A tyrosine on one helix of the target, a PadR family transcriptional regulator from Eubacteriales, sits at the heart of this binding site. Both helices of a 63-residue minibinder reach it in the starting design. All the structures here are modeled, so every effect on binding is a prediction rather than a measurement.

Target sequence: MSISSKPTNVQRSGTINGMRENMKKATTEMLVLFLLKQRSMYAYEMIREMARLSDGVFQFNTLYLAIYRLQGHGYVAENEKVITENNRTRVYFSITEEGLVYLQEITKEYRLITNTIDKMLQLDGAIYEEDAL

Starting binder: MTEEEIKELILELLLEAQSREMNRIKARNPGDPKKVEREQDAAHDAFDEIYFRLVAFFKALDQ

Predicted complex (target, then binder):
């Protein structure tokens, strides 16, 4: 391959997988902050916990990217390096005070948006006066 | 592409490399979930170190 810009429509609109990936991307930062609110974790620990708590629905393709962005905004910090029993370095991440405020705000916004969408979808076939089915 | 989009693409490639290695570890240890977990933890630590080196490099570029 030469210069690959993305192959045309690799993440296709109009597919179930594309919709799922968009929903995962839209919520990954919120869910990372949620996990770190519970306790400090290293990155792979977060991957395992997300998979466990979501019954495998959430497959992280962008965890490092989410951590990178959240650190850049000051919402996540590196806690401390820990040397494991196998003499390997492990870095734990923690949520910051600013991150806690942000998590509260985006959780509230997420619930507003999802409740609104759910209400709209419940109007199917009942939006207009002439709709008898 | 912007500089930030390039950095983010690099991090996506790191995650892809990690995912392939985790799958390879699973494939070579069928029926041994404890060994898979130990090897995946060790491999993950190596990818974490690469991530931190990349982030340090990104910060140096911004100066």
């Amino acid at each position: 391959m030469s210069i690959s810009s993305k192959p045309t429509n690799v993440q296709r609109s109009g597919t179930i997988n594309g919709m799922r990936e968009n929903m995962k991307k839209a919520t990954t930062e919120m869910l990372v902050l949620f996990l770190l609110k519970q306790r400090s974790m290293y990155a792979y620990e977060m991957i395992r916990e997300m998979a466990r708590l979501s019954d495998g629905v959430f497959q992280f393709n962008t965890l490092y990217l989410a951590i990178y962005r959240l650190q850049g905004h000051g919402y996540v910090a590196e806690n401390e390096k820990v040397i494991t029993e196998n003499n390997r370095t492990r870095v734990y991440f923690s949520i910051t005070e600013e991150g806690l405020v942000y998590l509260q705000e985006i959780t509230k916004e997420y619930r507003l948006i999802t409740n609104t969408i759910d209400k709209m979808l419940q109007l199917d076939g009942a939006i207009y006066e002439e709709d008898a089915l | 592409m912007t500089e930030e989009e390039i950095k983010e693409l690099i991090l996506e490639l790191l995650l892809e490399a990690q995912s392939r290695e985790m799958n390879r570890i699973k494939a070579r240890n069928p029926g041994d979930p404890k060994k898979v977990e130990r090897e995946q933890d060790a491999a993950h630590d190596a990818f974490d170190e690469i991530y931190f080196r990349l982030v340090a490099f990104f910060k140096a570029l911004d100066q």

Each mutant is compared with the parent sequence, meaning the best design so far.

## Mutant 1: E8D/L11G/D41P

On the binder's first helix, Glu8 pairs with target Arg69, and Leu11 rests against target Leu65 and Tyr68. On its second, Asp41 pairs with target Arg48. Predicted affinity falls steeply, and the parent sequence stays.

No reliable bound arrangement emerges. Glycine removes a hydrophobic side chain, and both glycine and proline tend to destabilize helices, so several causes are plausible.

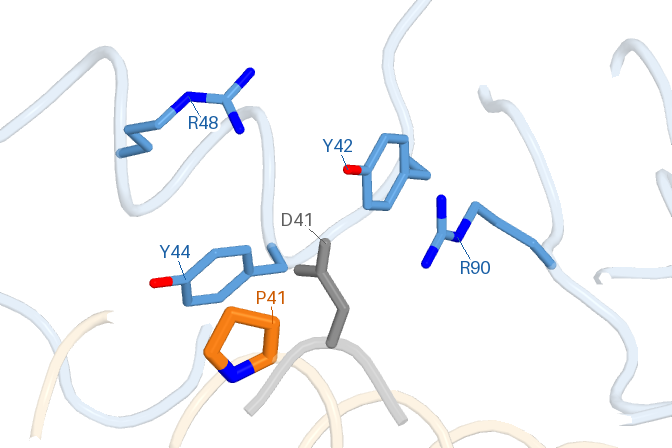
D41P beside target Tyr42, Tyr44, Arg48 and Arg90, with the old side chain in gray, the new one in orange and target residues in blue. The close-ups each come from a single predicted structure, whose polar contacts are dashed; the discussion ignores those that don't recur across predictions.

## Mutant 2: V36I

Binder Val36, on the second helix, makes no lasting contact with the target. With V36I, modeled binding holds about level, and the replacement is not kept. Isoleucine finds no partner either, which probably explains why.

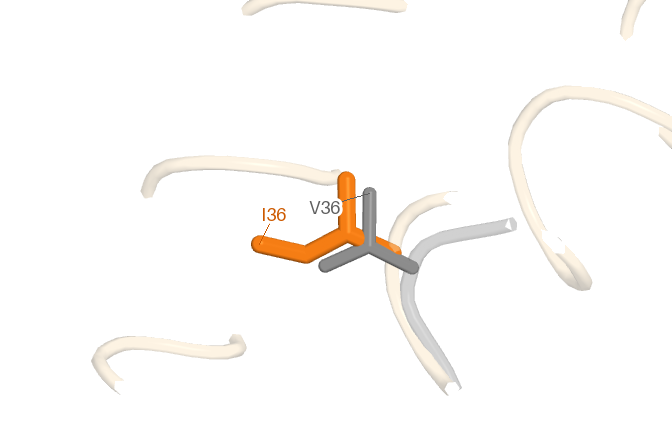
V36I, with no target residue near enough to draw.

## Mutant 3: F52R

Binder Phe52 lies against Glu78, Val91 and Phe93 on the target's strands. The F52R mutant should bind more tightly, and it becomes the parent sequence.

Arginine still touches Val91 and forms salt bridges with target Glu78 and Glu80. Matching this acidic patch apparently outweighs losing the aromatic contact.

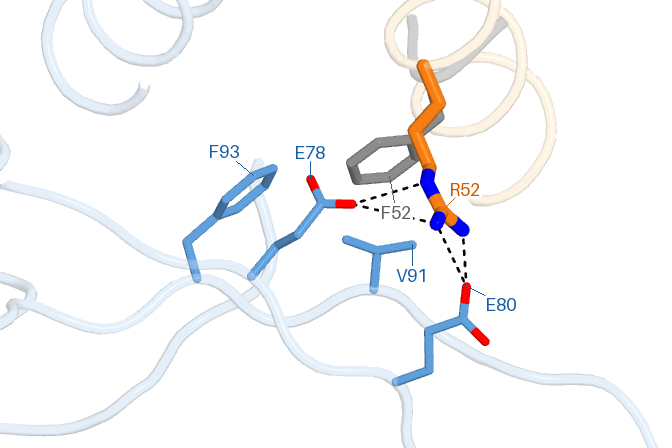
F52R among target Glu78, Glu80, Val91 and Phe93.

## Mutant 4: E37D

Binder Glu37 forms a salt bridge with target Arg48. With E37D, the design is expected to bind much as before, so the parent sequence stands.

The shorter acid keeps that bridge and hydrogen-bonds to target Tyr44. Gains and losses along the binder's first helix may roughly cancel.

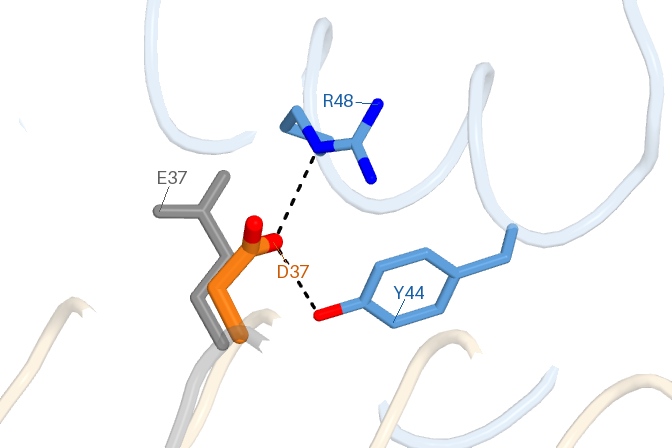
E37D near target Tyr44 and Arg48, with the old binder overlaid on the new pose.

## Mutant 5: K7S/E8R/L11E

Binder Lys7 grazes target Tyr68, Glu8 pairs with target Arg69, and Leu11 nestles among target Tyr64, Leu65 and Tyr68. The computed verdict is a severely impaired binder, which is discarded.

No convincing complex forms in the model. Arginine may repel Arg69, and glutamate would put a charge against a hydrophobic patch.

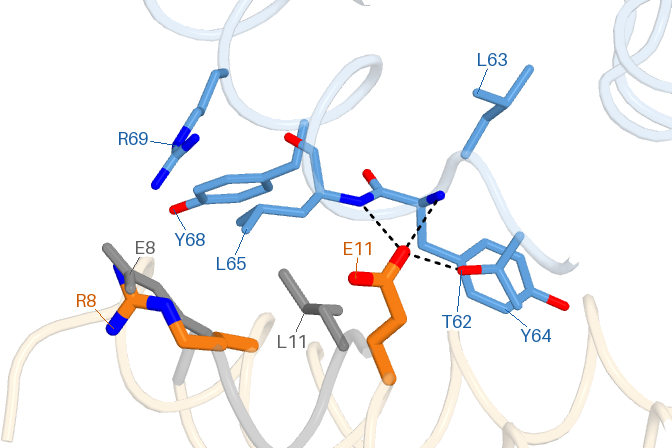
L11E and E8R with target Tyr64, Leu65, Tyr68 and Arg69.

## Mutant 6: L14F/Q40M/R52F

Binder Leu14 touches target Tyr64, Gln40 hydrogen-bonds to target Tyr44, and Arg52 bridges target Glu78 and Glu80. Predicted affinity improves, and all three replacements carry forward.

The binder shifts, with Phe14 against Tyr64, Met40 against Tyr44, and Phe52 back in its original contacts. Since arginine beat phenylalanine at 52 when tested alone, the gain probably comes from nonpolar packing at 14, 40 or both.

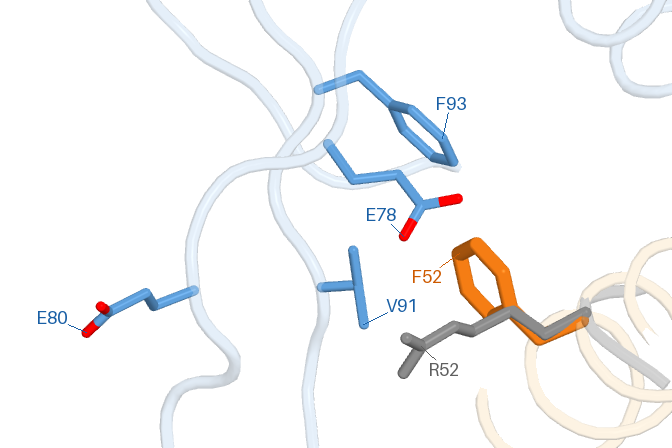
R52F facing target Glu78, Glu80, Val91 and Phe93.

## Mutant 7: K7L/L15D/M40G

Binder Lys7 brushes target Tyr68, Leu15 sits against target Thr62 and Tyr64, and Met40 covers target Tyr44. Here modeled binding worsens sharply, and nothing is kept.

Leu7 leans on Tyr68 and Asp15 hydrogen-bonds to the Thr62 backbone, but Gly40 hardly reaches Tyr44. Lost packing and a more flexible helix may be responsible, though no replacement is isolated.

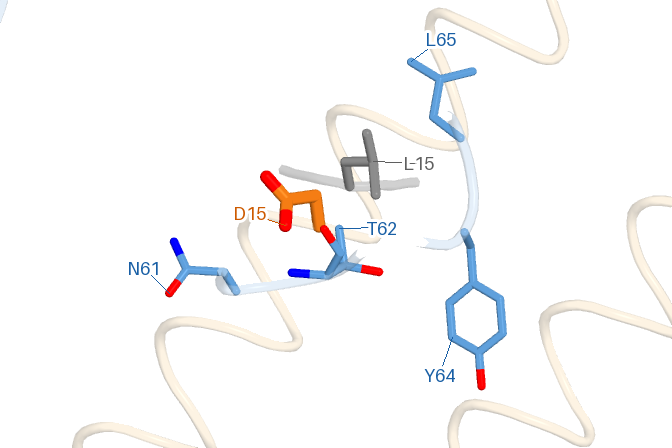
L15D beside target Asn61, Thr62, Tyr64 and Leu65.

## Mutant 8: E8Y/F14N/F52H

Binder Glu8 pairs with target Arg69, Phe14 meets target Tyr64, and Phe52 rests on the target's strands. This mutant is predicted to bind far less tightly and is dropped.

The binder shifts. Its Tyr8 touches Arg69 without a salt bridge, Asn14 has no stable partner, and His52 hydrogen-bonds to target Glu78 but leaves target Phe93. The new contacts seem too little to replace charge pairing and aromatic packing.

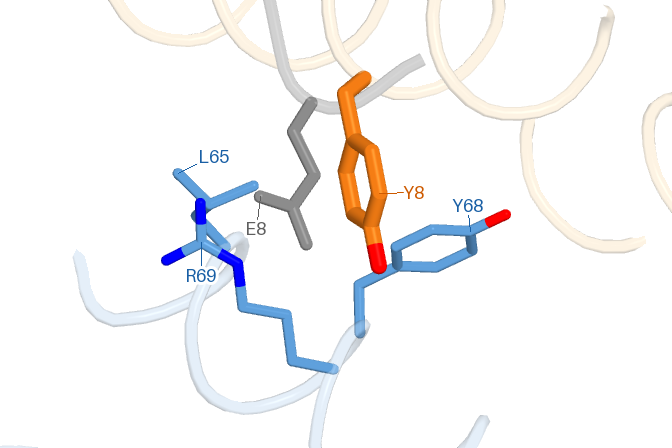
E8Y near target Leu65, Tyr68 and Arg69.

## Mutant 9: L15A/E37F/A42D

Binder Leu15 contacts target Thr62 and Tyr64, Glu37 engages target Tyr44 and Arg48, and Ala42 skims target Arg88. With these replacements, the model suggests much weaker binding, and the parent sequence remains.

Ala15 no longer reaches Tyr64, Phe37 gives up the acid's hydrogen bond and salt bridge, and Asp42 only grazes target Asn86. The losses at 15 and 37 are the likeliest causes.

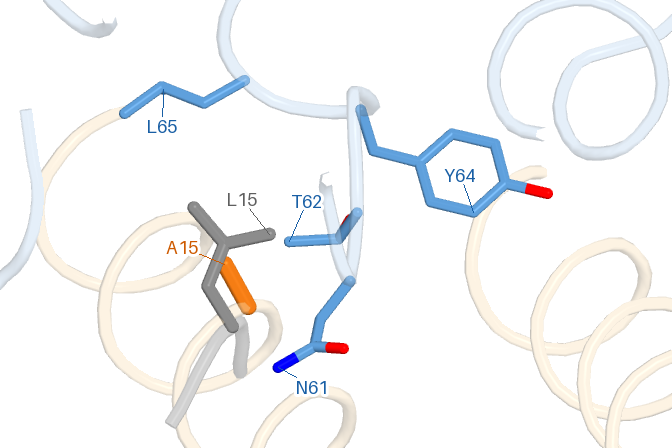
L15A with target Asn61, Thr62, Tyr64 and Leu65.

## Mutant 10: V36I/E37D/F52R

Binder Val36 has no regular partner, Glu37 holds target Tyr44 and Arg48, and Phe52 lies on the target's strands. The computed verdict is an improved binder, which becomes the parent sequence.

Ile36 stays clear of the target, Asp37 keeps the polar contacts, and Arg52 pairs with target Glu80. The earlier single replacements point to arginine as the main contributor, although the background has changed.

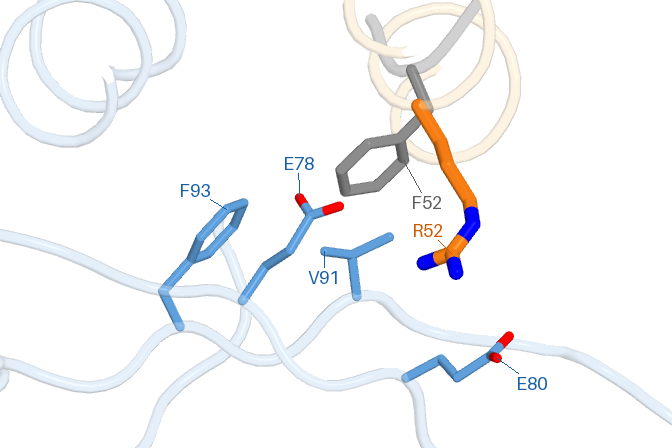
F52R alongside target Glu78, Glu80, Val91 and Phe93.

## Mutant 11: E3L/L15D/H44S/D48T

Binder Glu3 makes no lasting contact, while Leu15 touches target Thr62, Tyr64 and Leu65. Binder His44 rests on target Tyr44 and Tyr64, and Asp48 hydrogen-bonds to the latter. Predicted affinity rises, and all four replacements are kept.

Asp15 now hydrogen-bonds to the backbone of target Leu63, Tyr64 and Leu65. A helix begins there, and its exposed amide groups are natural partners for a carboxylate. Binder Ser44 bonds to the target's Tyr44 backbone, Thr48 keeps its hydrogen bonds while adding packing against target Tyr64, Val91 and Phe93, and Leu3 stays uninvolved. L15D also appeared in mutant 7, so its value may depend on its neighbors.

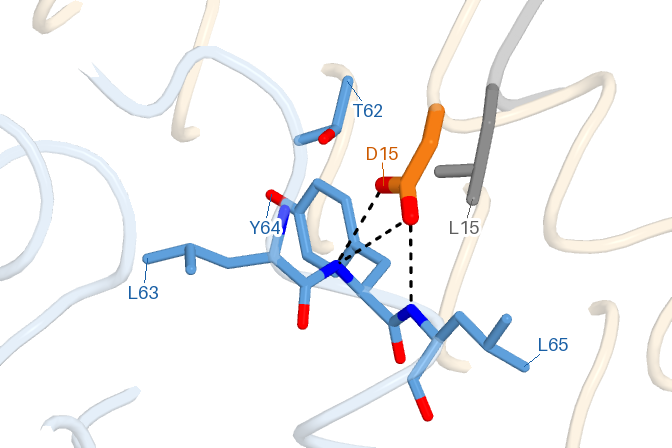
L15D next to target Thr62, Leu63, Tyr64 and Leu65.

## Mutant 12: M22L/D41N/R52Q

Binder Met22 touches target Tyr44, Ile47 and Asn61. Binder Asp41 pairs with target Arg48, and Arg52 with target Glu78 and Glu80. Modeled binding roughly holds, and the parent sequence stays.

Those salt bridges vanish and Leu22 makes little contact, but Asn41 still hydrogen-bonds to target Tyr42, and Gln52 bonds to Glu78. Neutral hydrogen bonds may suffice here, though the contacts don't fully explain the tolerance.

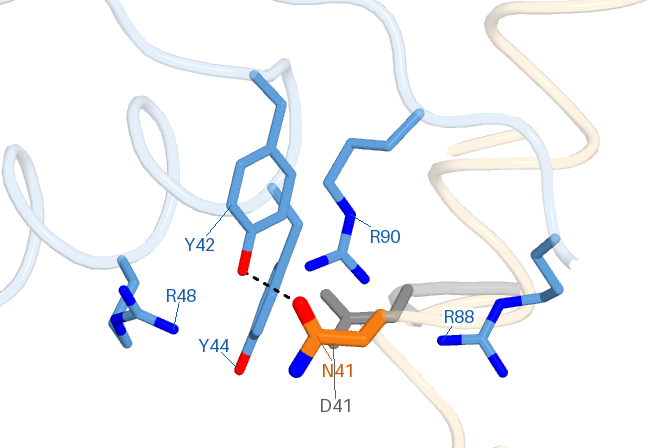
D41N amid target Tyr42, Tyr44, Arg48, Arg88 and Arg90.

## Mutant 13: D15Y/F47V/Y51V

Binder Asp15 caps the target helix, and Phe47 touches target Tyr64. Binder Tyr51 spans target Tyr64, Ile67, Tyr68 and Phe93 and hydrogen-bonds to target Gln71. The mutant is expected to bind less tightly and is set aside.

Tyr15 packs broadly but gives up the cap, while Val47 and Val51 reach only Tyr64. Losing the cap and the Tyr51 ring probably outweighs the added packing.

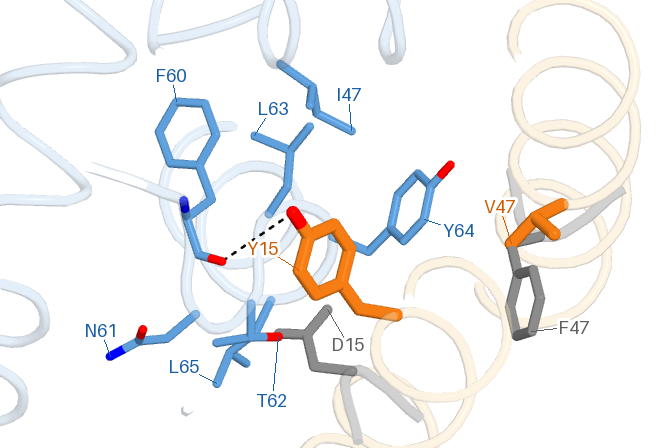
D15Y and F47V with target Ile47 and the stretch from Phe60 to Leu65.

## Mutant 14: K26Q/D45E/Y51M

Binder Lys26 brushes target Asn61, Asp45 pairs with target Arg90, and Tyr51 lies along the target's Tyr64 helix. With these replacements, predicted binding weakens, leaving the parent sequence in place.

Gln26 changes little and Glu45 adds a salt bridge to target Arg88, but Met51 keeps only Tyr64. As in mutant 13, removing tyrosine's ring and hydroxyl is a likely cost.

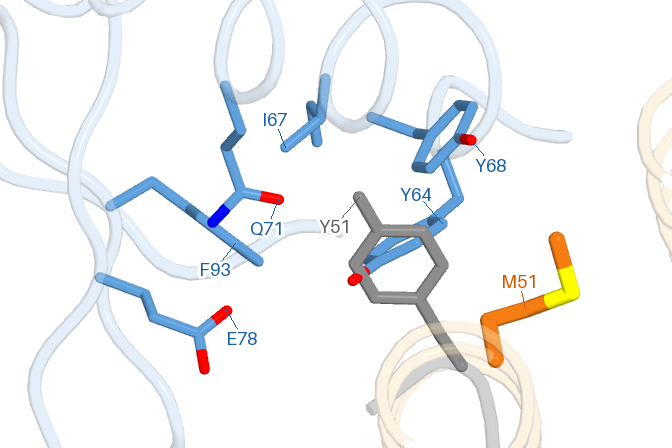
Y51M among target Tyr64, Ile67, Tyr68, Gln71 and Phe93.

## Mutant 15: D45F/E49D/R52K/F58E

Binder Asp45 pairs with target Arg90, Glu49 has no consistent partner, Arg52 bridges target Glu78 and Glu80, and Phe58 leans on target Tyr68. The computed verdict is a badly impaired binder, and it is not kept.

Phe45 loses its salt bridge, Asp49 remains unpaired, Lys52 pairs only with Glu80, and Glu58 hydrogen-bonds to Tyr68. Binder Asp15 also loses part of its cap. Poorer charge pairing and the missing ring at 58 may both contribute.

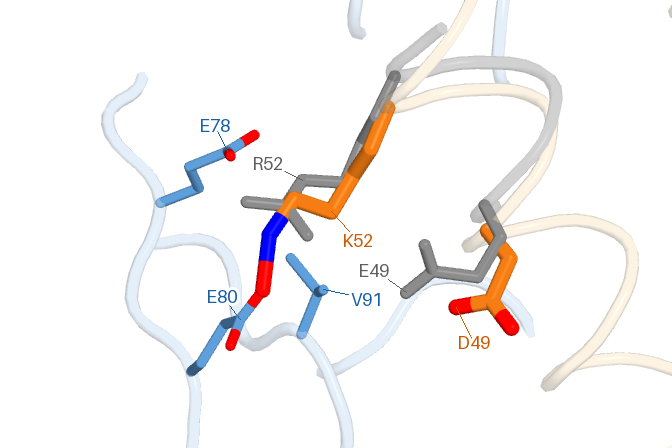
R52K and E49D near target Glu78, Glu80 and Val91.

## Mutant 16: L11K

Binder Leu11 sits against target Leu65 and Tyr68. Predicted affinity drops steeply, and the parent sequence stands.

Lysine reaches the same residues, but binder Glu4, Glu8 and Glu12 lose contacts with them. A charge in this hydrophobic patch probably unsettles the surrounding interface, consistent with mutant 5.

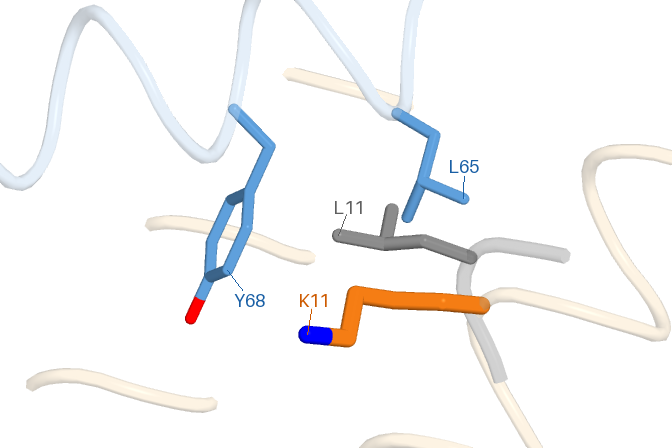
L11K against target Leu65 and Tyr68.

## What this target wants

The best design is mutant 11, predicted to bind far better than the start. It carries E3L/L14F/L15D/V36I/E37D/Q40M/H44S/D48T/F52R.

Final sequence: MTLEEIKELILELFDEAQSREMNRIKARNPGDPKKIDREMDAASDAFTEIYRRLVAFFKALDQ

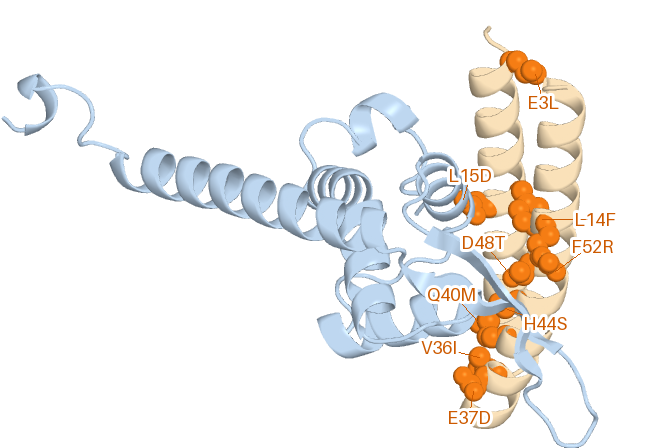
The final complex, with the target in pale blue, the binder in pale orange and side chains that differ from the start as orange spheres.

The predictions favor nonpolar and aromatic packing around the target's tyrosines: binder Leu11 and Phe58 against Tyr68, Phe14 and Tyr51 against Tyr64, and Met40 against Tyr44. The evidence is cleanest for Leu11, since the others changed only in groups. They also favor binder Asp15 capping the Tyr64 helix, at least alongside the small polar Ser44 and Thr48.

Around this core, the models prefer complementary charges, with acids at binder positions 8, 37 and 45 facing target Arg69, Arg48 and Arg90. Either acid serves at 37. Arginine at binder position 52 suits target Glu78 and Glu80, although glutamine is tolerated in one combination.

The predictions argue against a charge at binder position 11, against trading away the aromatic rings at 14, 51 and 58, and against glycine or proline in the contacting helices.